# Designing a minibinder for a CheW-like domain

The target is a CheW-like domain-containing protein from Pseudomonadota.

Target sequence: MDQGKETMVRQLITFQVGAQCLGVDIMATREIRAWAPTTPLPHAAAYVRGVVNLRGTVLPVIDLSARLGWGDTDPSARHVIMVLQIGDRPHGLIVDAVNDIASIDENDVQPPPPIGMNADDELLDGITSVDGQMVMILNLERLARDFGEIEVAPLAA

Starting binder sequence: PPAVRLYAADDAEVAAGELSPFLAENSVGFDARYEYLVIDPDDPDFDLDVARVFLRFFNRVREARRQ

Predicted starting complex, target first:
Amino acid sequence: MDQGKETMVRQLITFQVGAQCLGVDIMATREIRAWAPTTPLPHAAAYVRGVVNLRGTVLPVIDLSARLGWGDTDPSARHVIMVLQIGDRPHGLIVDAVNDIASIDENDVQPPPPIGMNADDELLDGITSVDGQMVMILNLERLARDFGEIEVAPLAA
Amino acid sequence: PPAVRLYAADDAEVAAGELSPFLAENSVGFDARYEYLVIDPDDPDFDLDVARVFLRFFNRVREARRQ
Repeated sequence: MDQGKETMVRQLITFQVGAQCLGVDIMATREIRAWAPTTPLPHAAAYVRGVVNLRGTVLPVIDLSARLGWGDTDPSARHVIMVLQIGDRPHGLIVDAVNDIASIDENDVQPPPPIGMNADDELLDGITSVDGQMVMILNLERLARDFGEIEVAPLAA
Repeated sequence: PPAVRLYAADDAEVAAGELSPFLAENSVGFDARYEYLVIDPDDPDFDLDVARVFLRFFNRVREARRQ
């Protein structure tokens, strides 16, 4: 039965943050759009840029580069917001560009390398190769724990 | 609504069935910018190849606007 061709295929949407290529499961993806200005949240962590209102839904917008310890983004219309389901609600991640949708073999995913991020949590699920490019896979469940404390309710009220 | 939808900045809706494969492959010069792509991957009609075509189109429009 198993011919060495049994694969556990996942579909990742891949994207760029600085010099790094990252990926998330397509099943978490909801929207991809050009960056737009955010309404600041005065008590949020530094990597939370604020909120946007997308067709009546208010959602937090995160500078992903800043969250990963790779430096702050100075966003412009050339940047992208990826809207992802993280935990029980959508969040926007500021990224440099969205690249492609790639099929990967889950069996080829390796543990992420030790990296100089300041987080004491594992923000990456792993690393894999797509067409000769290393793609770091974000741990959305871990991010959900960080983002569950972002308070957007005062802006909705 | 279709599981993959592309919207122009002027609120024009471009559904998957309205986007010709040739237009998607030759999207250089498409005048809409700041388009956004909405995906519903839980929809039973979700088609990964359609999503790839719309993402490629989104990227080509953005790249063309940079030129």

All structures and binding outcomes described here are computed predictions, not measurements.

## The binder's second strand and second helix

What happens to complex formation when binder Tyr36 is mutated to Phe, Leu37 to Glu and Val38 to Gln?

It is predicted to be strongly disfavoured, so the starting design remains the parent sequence, the best so far. In the parent, Tyr36 lies against target Glu31, Arg33 and Arg55, Leu37 packs and shares a backbone hydrogen bond with target Ile32, and Val38 touches target Glu31. The variant cannot be placed reliably on the target. Two new polar side chains may disrupt the strand pairing, but no mutation can be blamed alone.

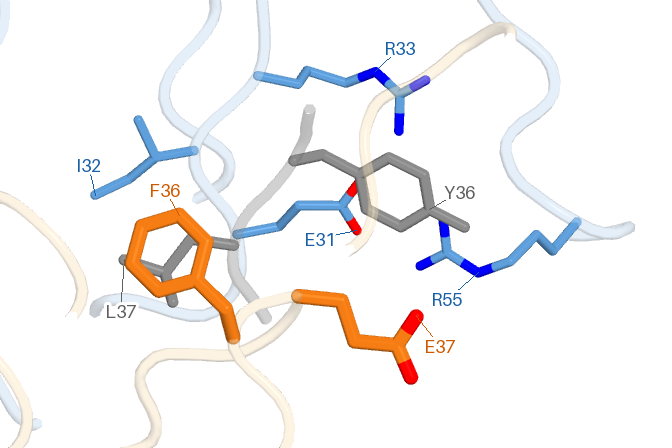
Binder Tyr36 to Phe and Leu37 to Glu are laid onto the parent's pose, with old side chains gray, new ones orange, and target Glu31, Ile32, Arg33 and Arg55 blue. Dashes in these pictures mark polar contacts in a single prediction; some don't hold up in repeat predictions, and the text doesn't count them.

Does mutating binder Leu37 to Val and Asp42 to Phe improve binding?

No, the predicted effect is roughly neutral, and neither is kept. Val37 retains the backbone bond to target Ile32 but loses the packing. Position 42 trades a salt bridge with target Arg30 for nonpolar contact with target Met27, and binder Glu35 gains a backbone bond to target Ala34. Gains and losses may cancel.

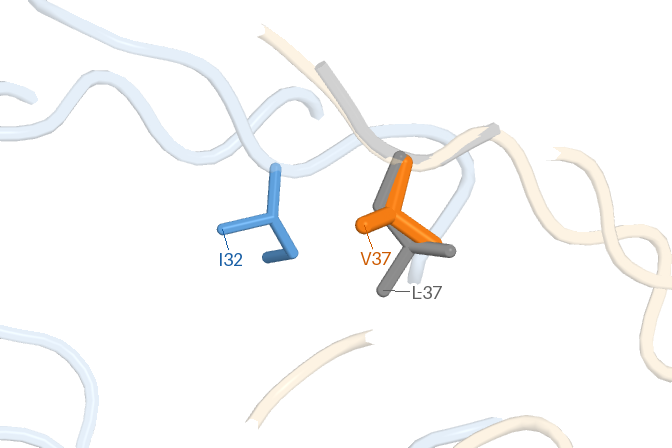
Binder Leu37 to Val is shown beside target Ile32.

Do binder Leu55 to Val and Arg66 to Glu improve complementarity at the interface?

No, predicted binding is about the same, and the parent sequence stays. Glu66 replaces a like-charge encounter with target Arg78 with a salt bridge. The shorter Val55 still touches target Asp100 and Ile101 but no longer reaches Val98, which may offset the better charge match.

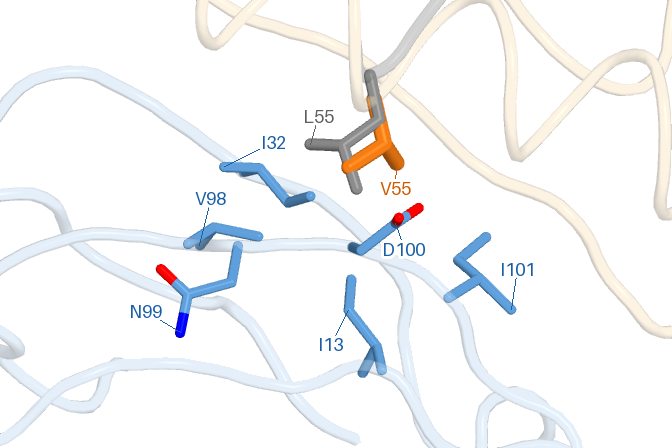
Binder Leu55 to Val is shown with target Val98, Asp100 and Ile101.

How does complex formation respond to binder Glu35 to Phe, Tyr36 to Gln and Leu55 to Phe?

It is predicted to be disfavoured, and the variant is dropped. Position 35 only grazes the target with either side chain. Phe55 reaches target Ile13 and Ile32 while giving up Asp100, and Gln36 keeps target Arg33 but loses Glu31 and Arg55. Losing the broad tyrosine ring is a plausible cost, though the bulkier Phe55 could also contribute.

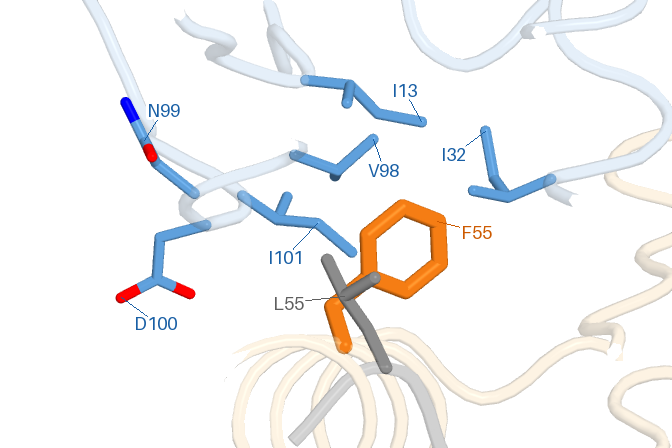
Binder Leu55 to Phe is shown among target Ile13, Ile32, Val98 and Ile101.

Do binder Glu35 to Asp and Ile39 to Leu improve binding?

Yes, binding is predicted to improve, and this variant becomes the parent sequence. Leu39 keeps the backbone bond to target Arg30 and adds packing against Thr29, while binder Pro41 and Phe46 gain contact with target Ile26. Asp35 only brushes the target. Leucine branches farther from the backbone than isoleucine and may seat the strand's end and following loop better, although the two mutations are not tested separately.

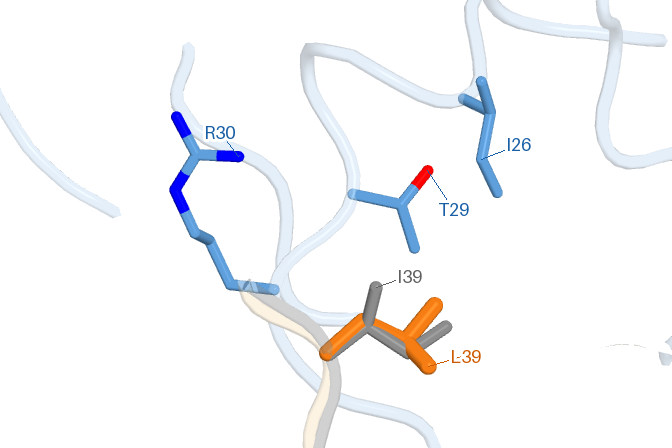
Binder Ile39 to Leu is shown with target Ile26, Thr29 and Arg30.

## Along the second helix and its surroundings

Is complementarity improved by binder Asp35 to Val and Arg62 to Gln?

No, modelled binding is essentially unchanged, and neither is carried forward. Val35 makes no lasting contact. Gln62 preserves arginine's hydrogen bonds to the backbone of target Ala77, Arg78 and His79 and still touches Val80, but stops packing against Ala34 and Arg78. This suggests that position 62 does not need a positive charge.

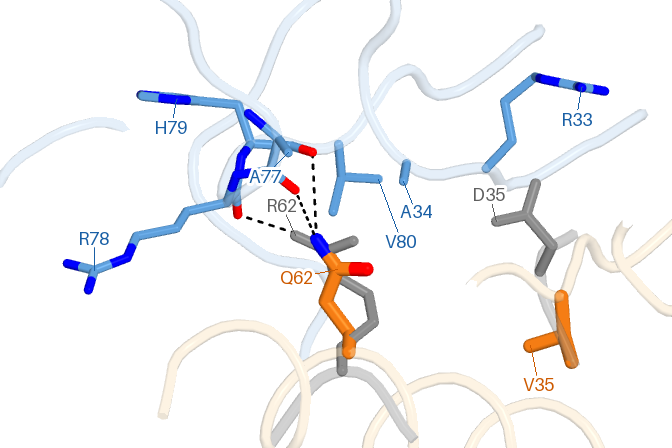
Binder Arg62 to Gln and Asp35 to Val are shown with target Arg33, Ala34 and Ala77 through Val80.

What do binder Leu39 to Thr, Arg52 to Tyr and Phe58 to Lys do to complex formation?

They are predicted to disfavour it strongly, and all are discarded. In the parent, Leu39 touches target Thr29, Arg52 hydrogen-bonds to target Ser103 and the Ile101 backbone, and Phe58 rests on target Ile32 and Arg33. The variant has no dependable bound arrangement to compare with these. A charged lysine beside nonpolar Ile32 could be costly, as could either of the other changes.

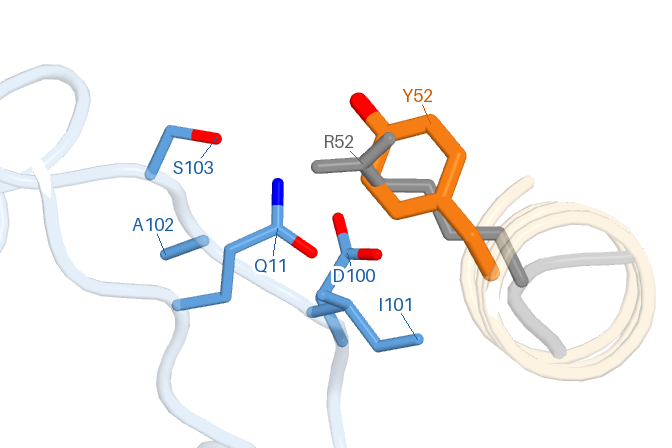
Binder Arg52 to Tyr is shown with target Gln11, Ile101 and Ser103.

Does mutating binder Ala9 to Pro, Leu19 to Val and Arg62 to Leu improve binding?

Yes, predicted binding improves, and all three enter the parent sequence. Leu62 gives up arginine's hydrogen bonds and keeps only the contact with target Ala34, whose methyl group suits a nonpolar partner. Elsewhere, binder Leu55 reaches target Ile13, binder Arg56 forms a salt bridge with target Asp100, and binder Arg66 bonds to the backbone of target Asp96. The helix may therefore sit better. Loop positions 9 and 19 make no persistent target contact before or after, but could help indirectly.

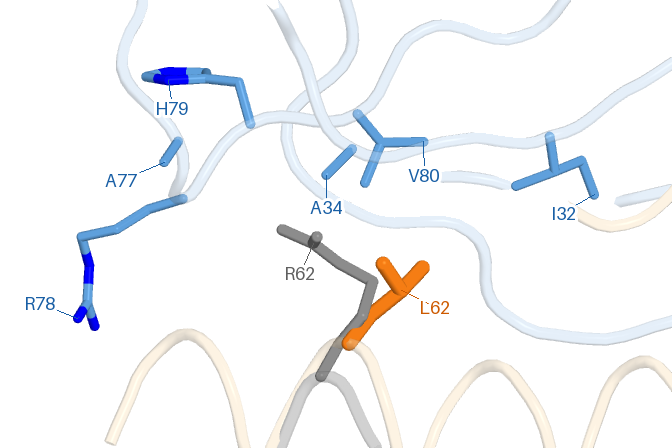
Binder Arg62 to Leu is shown with target Ala34 and Ala77 through Val80.

## The strands, the loops and the start of the second helix

Do binder Ala16 to Ser, Ser27 to Thr and Tyr36 to Arg improve complementarity?

No, binding is predicted to worsen, so the parent stands. Positions 16 and 27 have no stable target contact. Arg36 still lies against target Glu31 and Arg33, but brings a positive charge close to target Arg33 and Arg55, and binder Asp35 loses its salt bridge with Arg33. Repulsion is a likely explanation.

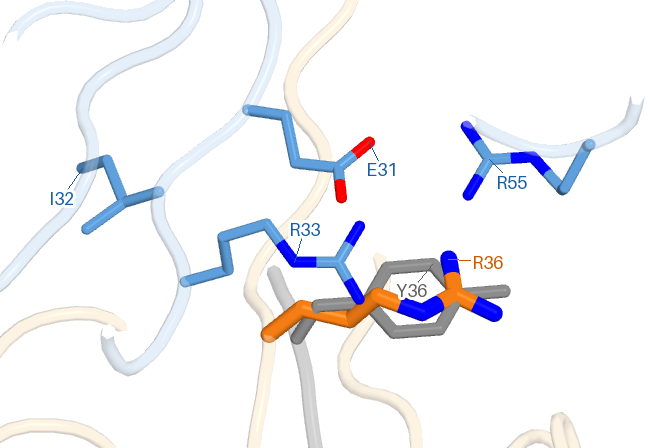
Binder Tyr36 to Arg is shown with target Glu31, Arg33 and Arg55.

What is the effect of binder Leu6 to Val and Leu48 to Val on complex formation?

It is predicted to be disfavoured, and neither mutation is retained. Leu48 spans target Gln11 and Ile101, whereas Val48 reaches only Gln11, and binder Arg52 loses its hydrogen bond to target Ser103. Valine seems too short here. Position 6 does not engage the target, though shrinking it could affect the binder's fold.

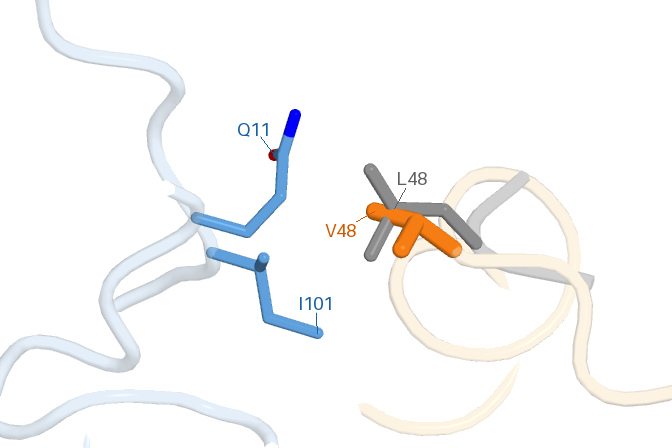
Binder Leu48 to Val is shown with target Gln11 and Ile101.

Is binding improved by binder Val38 to Leu and Phe46 to His?

No, predicted binding is far worse, and the variant is set aside. Leu38 touches target Glu31 just as valine does. His46 loses phenylalanine's contact with target Ile26, and binder Leu55 loses target Ile13. The more polar histidine probably suits Ile26 poorly, but these contacts do not fully explain so large a drop.

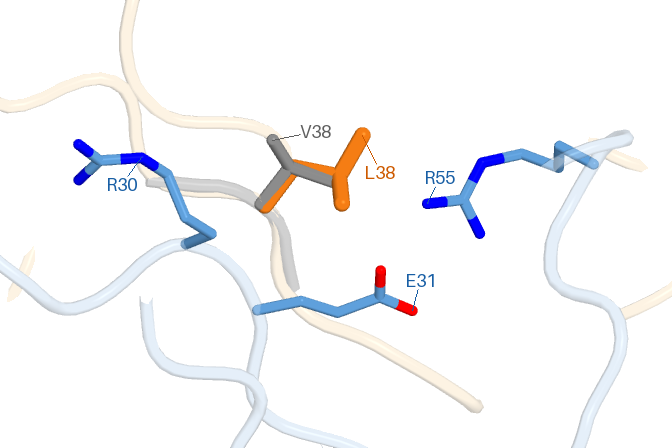
Binder Val38 to Leu is shown with target Arg30, Glu31 and Arg55.

Do binder Ala12 to Thr and Tyr36 to Arg make the interface more complementary?

No, computed binding worsens, and the parent is kept. Position 12 has no lasting target contact. Arg36 forms a salt bridge with target Glu31 this time, yet remains near target Arg55, and the bridge from binder Asp35 to target Arg33 is lost again. Two setbacks with different accompanying mutations point to arginine as a poor match at 36.

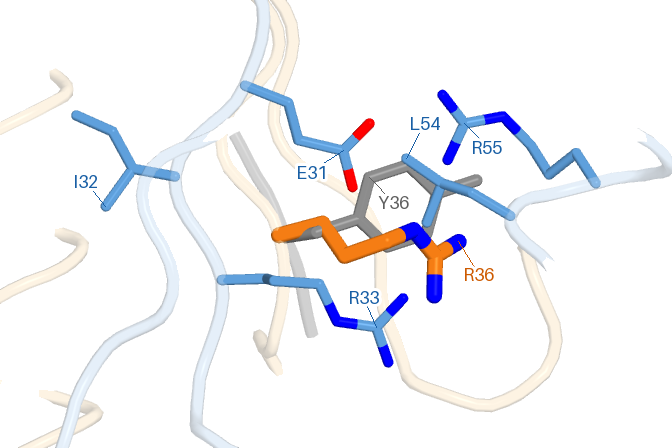
Binder Tyr36 to Arg is shown with target Glu31, Arg33, Leu54 and Arg55.

## Across the strand and helix contacts

How is complex formation affected by binder Leu39 to Ile and Leu62 to Arg?

It is predicted to be strongly disfavoured, so both leucines stay. These mutations restore the starting residues. Ile39 keeps the backbone bond to target Arg30 but loses Thr29, and binder Phe46 leaves target Ile26. Arg62 exchanges packing against target Ala34 for a bond to the Arg78 backbone, while binder Arg66 loses hydrogen bonds with target Arg78 and Asp96 and sits near Arg78's like charge. The leucines appear important as a pair, though their separate shares are unknown.

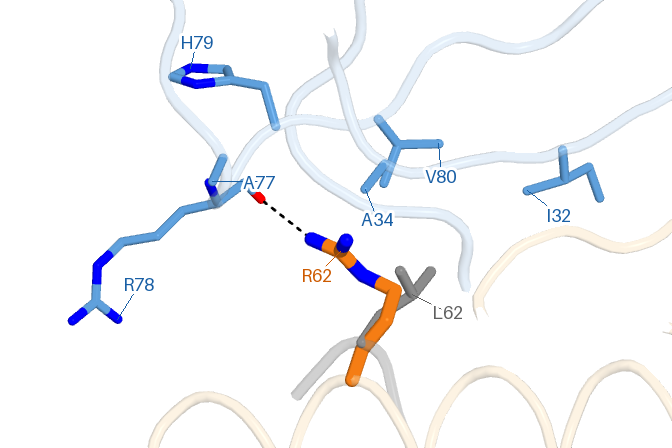
Binder Leu62 to Arg is shown with target Ala34, Arg78 and Val80.

Does mutating binder Asp11 to Glu and Tyr36 to Phe improve binding?

No, it is expected to make binding worse, and neither is adopted. Phe36 keeps tyrosine's packing against target Glu31, Arg33 and Arg55. Glu11 loses aspartate's contact with target Arg55, and binder Arg66 loses its bond to target Asp96. Either the longer acid or the missing hydroxyl could be responsible.

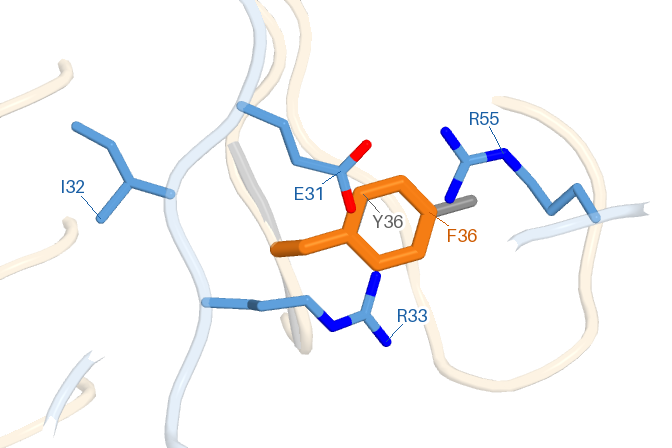
Binder Tyr36 to Phe is shown with target Glu31, Arg33 and Arg55.

Does complementarity improve with binder Arg52 to Ile and Phe58 to Leu?

No, modelled binding worsens, leaving the parent unchanged. Ile52 still touches target Ile101, but its side chain cannot hydrogen-bond to that residue's backbone or to target Ser103. Leu58 keeps target Ile32 but loses Arg33. Both the lost polar bonds and the smaller packing surface may matter.

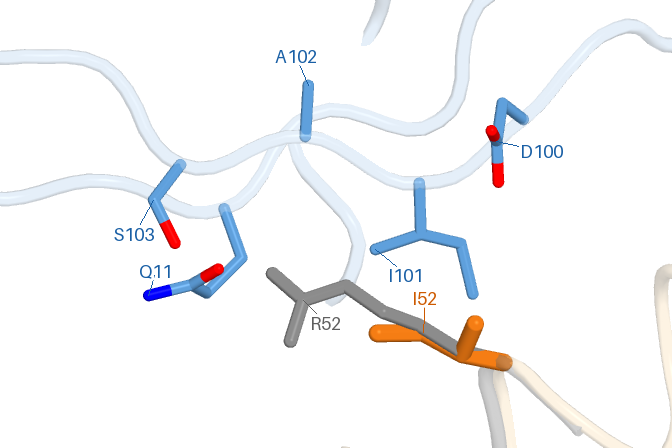
Binder Arg52 to Ile is shown with target Ile101, Ala102 and Ser103.

What happens to complex formation with binder Asp11 to Glu and Leu48 to Tyr?

It is predicted to be disfavoured, and the variant is not kept. Glu11 again loses target Arg55. Tyr48 keeps target Gln11 but contacts Ile26 in place of Ile101. Binder Leu39, Phe46 and Arg52 lose target Thr29, Ile26 and Ser103, respectively. The large ring may displace its neighbours, although Glu11 appears in two unfavourable variants and may share the cost.

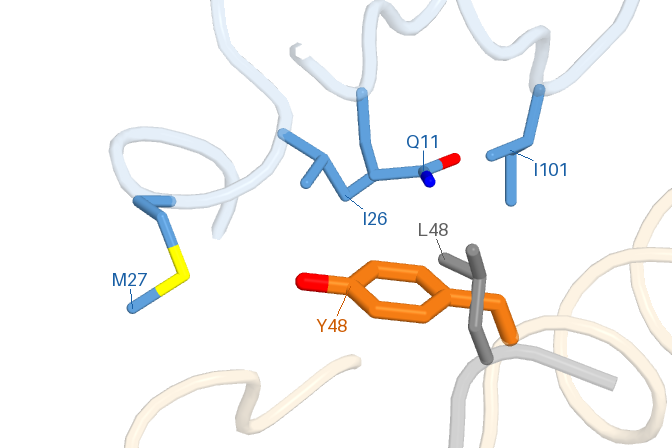
Binder Leu48 to Tyr is shown with target Gln11, Ile26, Met27 and Ile101.

## The whole interface

The best design carries Ala9 to Pro, Leu19 to Val, Glu35 to Asp, Ile39 to Leu and Arg62 to Leu. It is predicted to bind far better than the starting design, and its interface is modelled with confidence.

Final binder sequence: PPAVRLYAPDDAEVAAGEVSPFLAENSVGFDARYDYLVLDPDDPDFDLDVARVFLRFFNRVLEARRQ

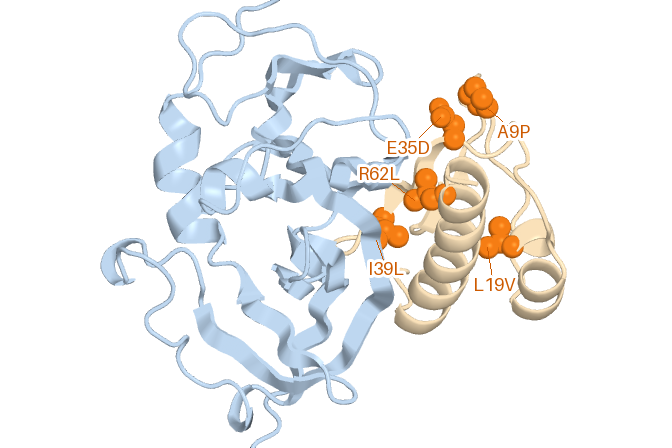
The final complex is shown with the target pale blue, the binder pale orange and the side chains that differ from the start as orange spheres.

The predictions favour a binder strand whose backbone at positions 37 and 39 pairs with target Ile32 and Arg30. In the best design, Asp35 forms a salt bridge with target Arg33, Tyr36 lays an uncharged ring across target Glu31, Arg33 and Arg55, the compact Val38 meets target Glu31, and Leu39 reaches target Thr29. From the binder's loops, nonpolar Pro41 and Phe46 cover target Ile26, and the short Asp11 touches target Arg55.

On the binder's helix, they favour medium-sized nonpolar side chains: Leu48 against target Gln11 and Ile101, Leu55 against target Ile13, Val98 and Ile101, and Leu62 against target Ala34. Aromatic Phe58 covers target Ile32 and Arg33. Polar side chains supply hydrogen bonds, from Arg52 to target Ile101 and Ser103, from Asn59 to target Val98 and Asn99, and from Arg66 to target Arg78 and Asp96.

The predictions argue most clearly against arginine at binder position 36 and against restoring Ile39 and Arg62 together. With less certainty, since mutations always come in groups, they also discourage polar replacements at binder positions 37 to 39, 46 and 58, a smaller or much larger residue at 48, a longer acid at 11, and loss of hydrogen bonding at 52.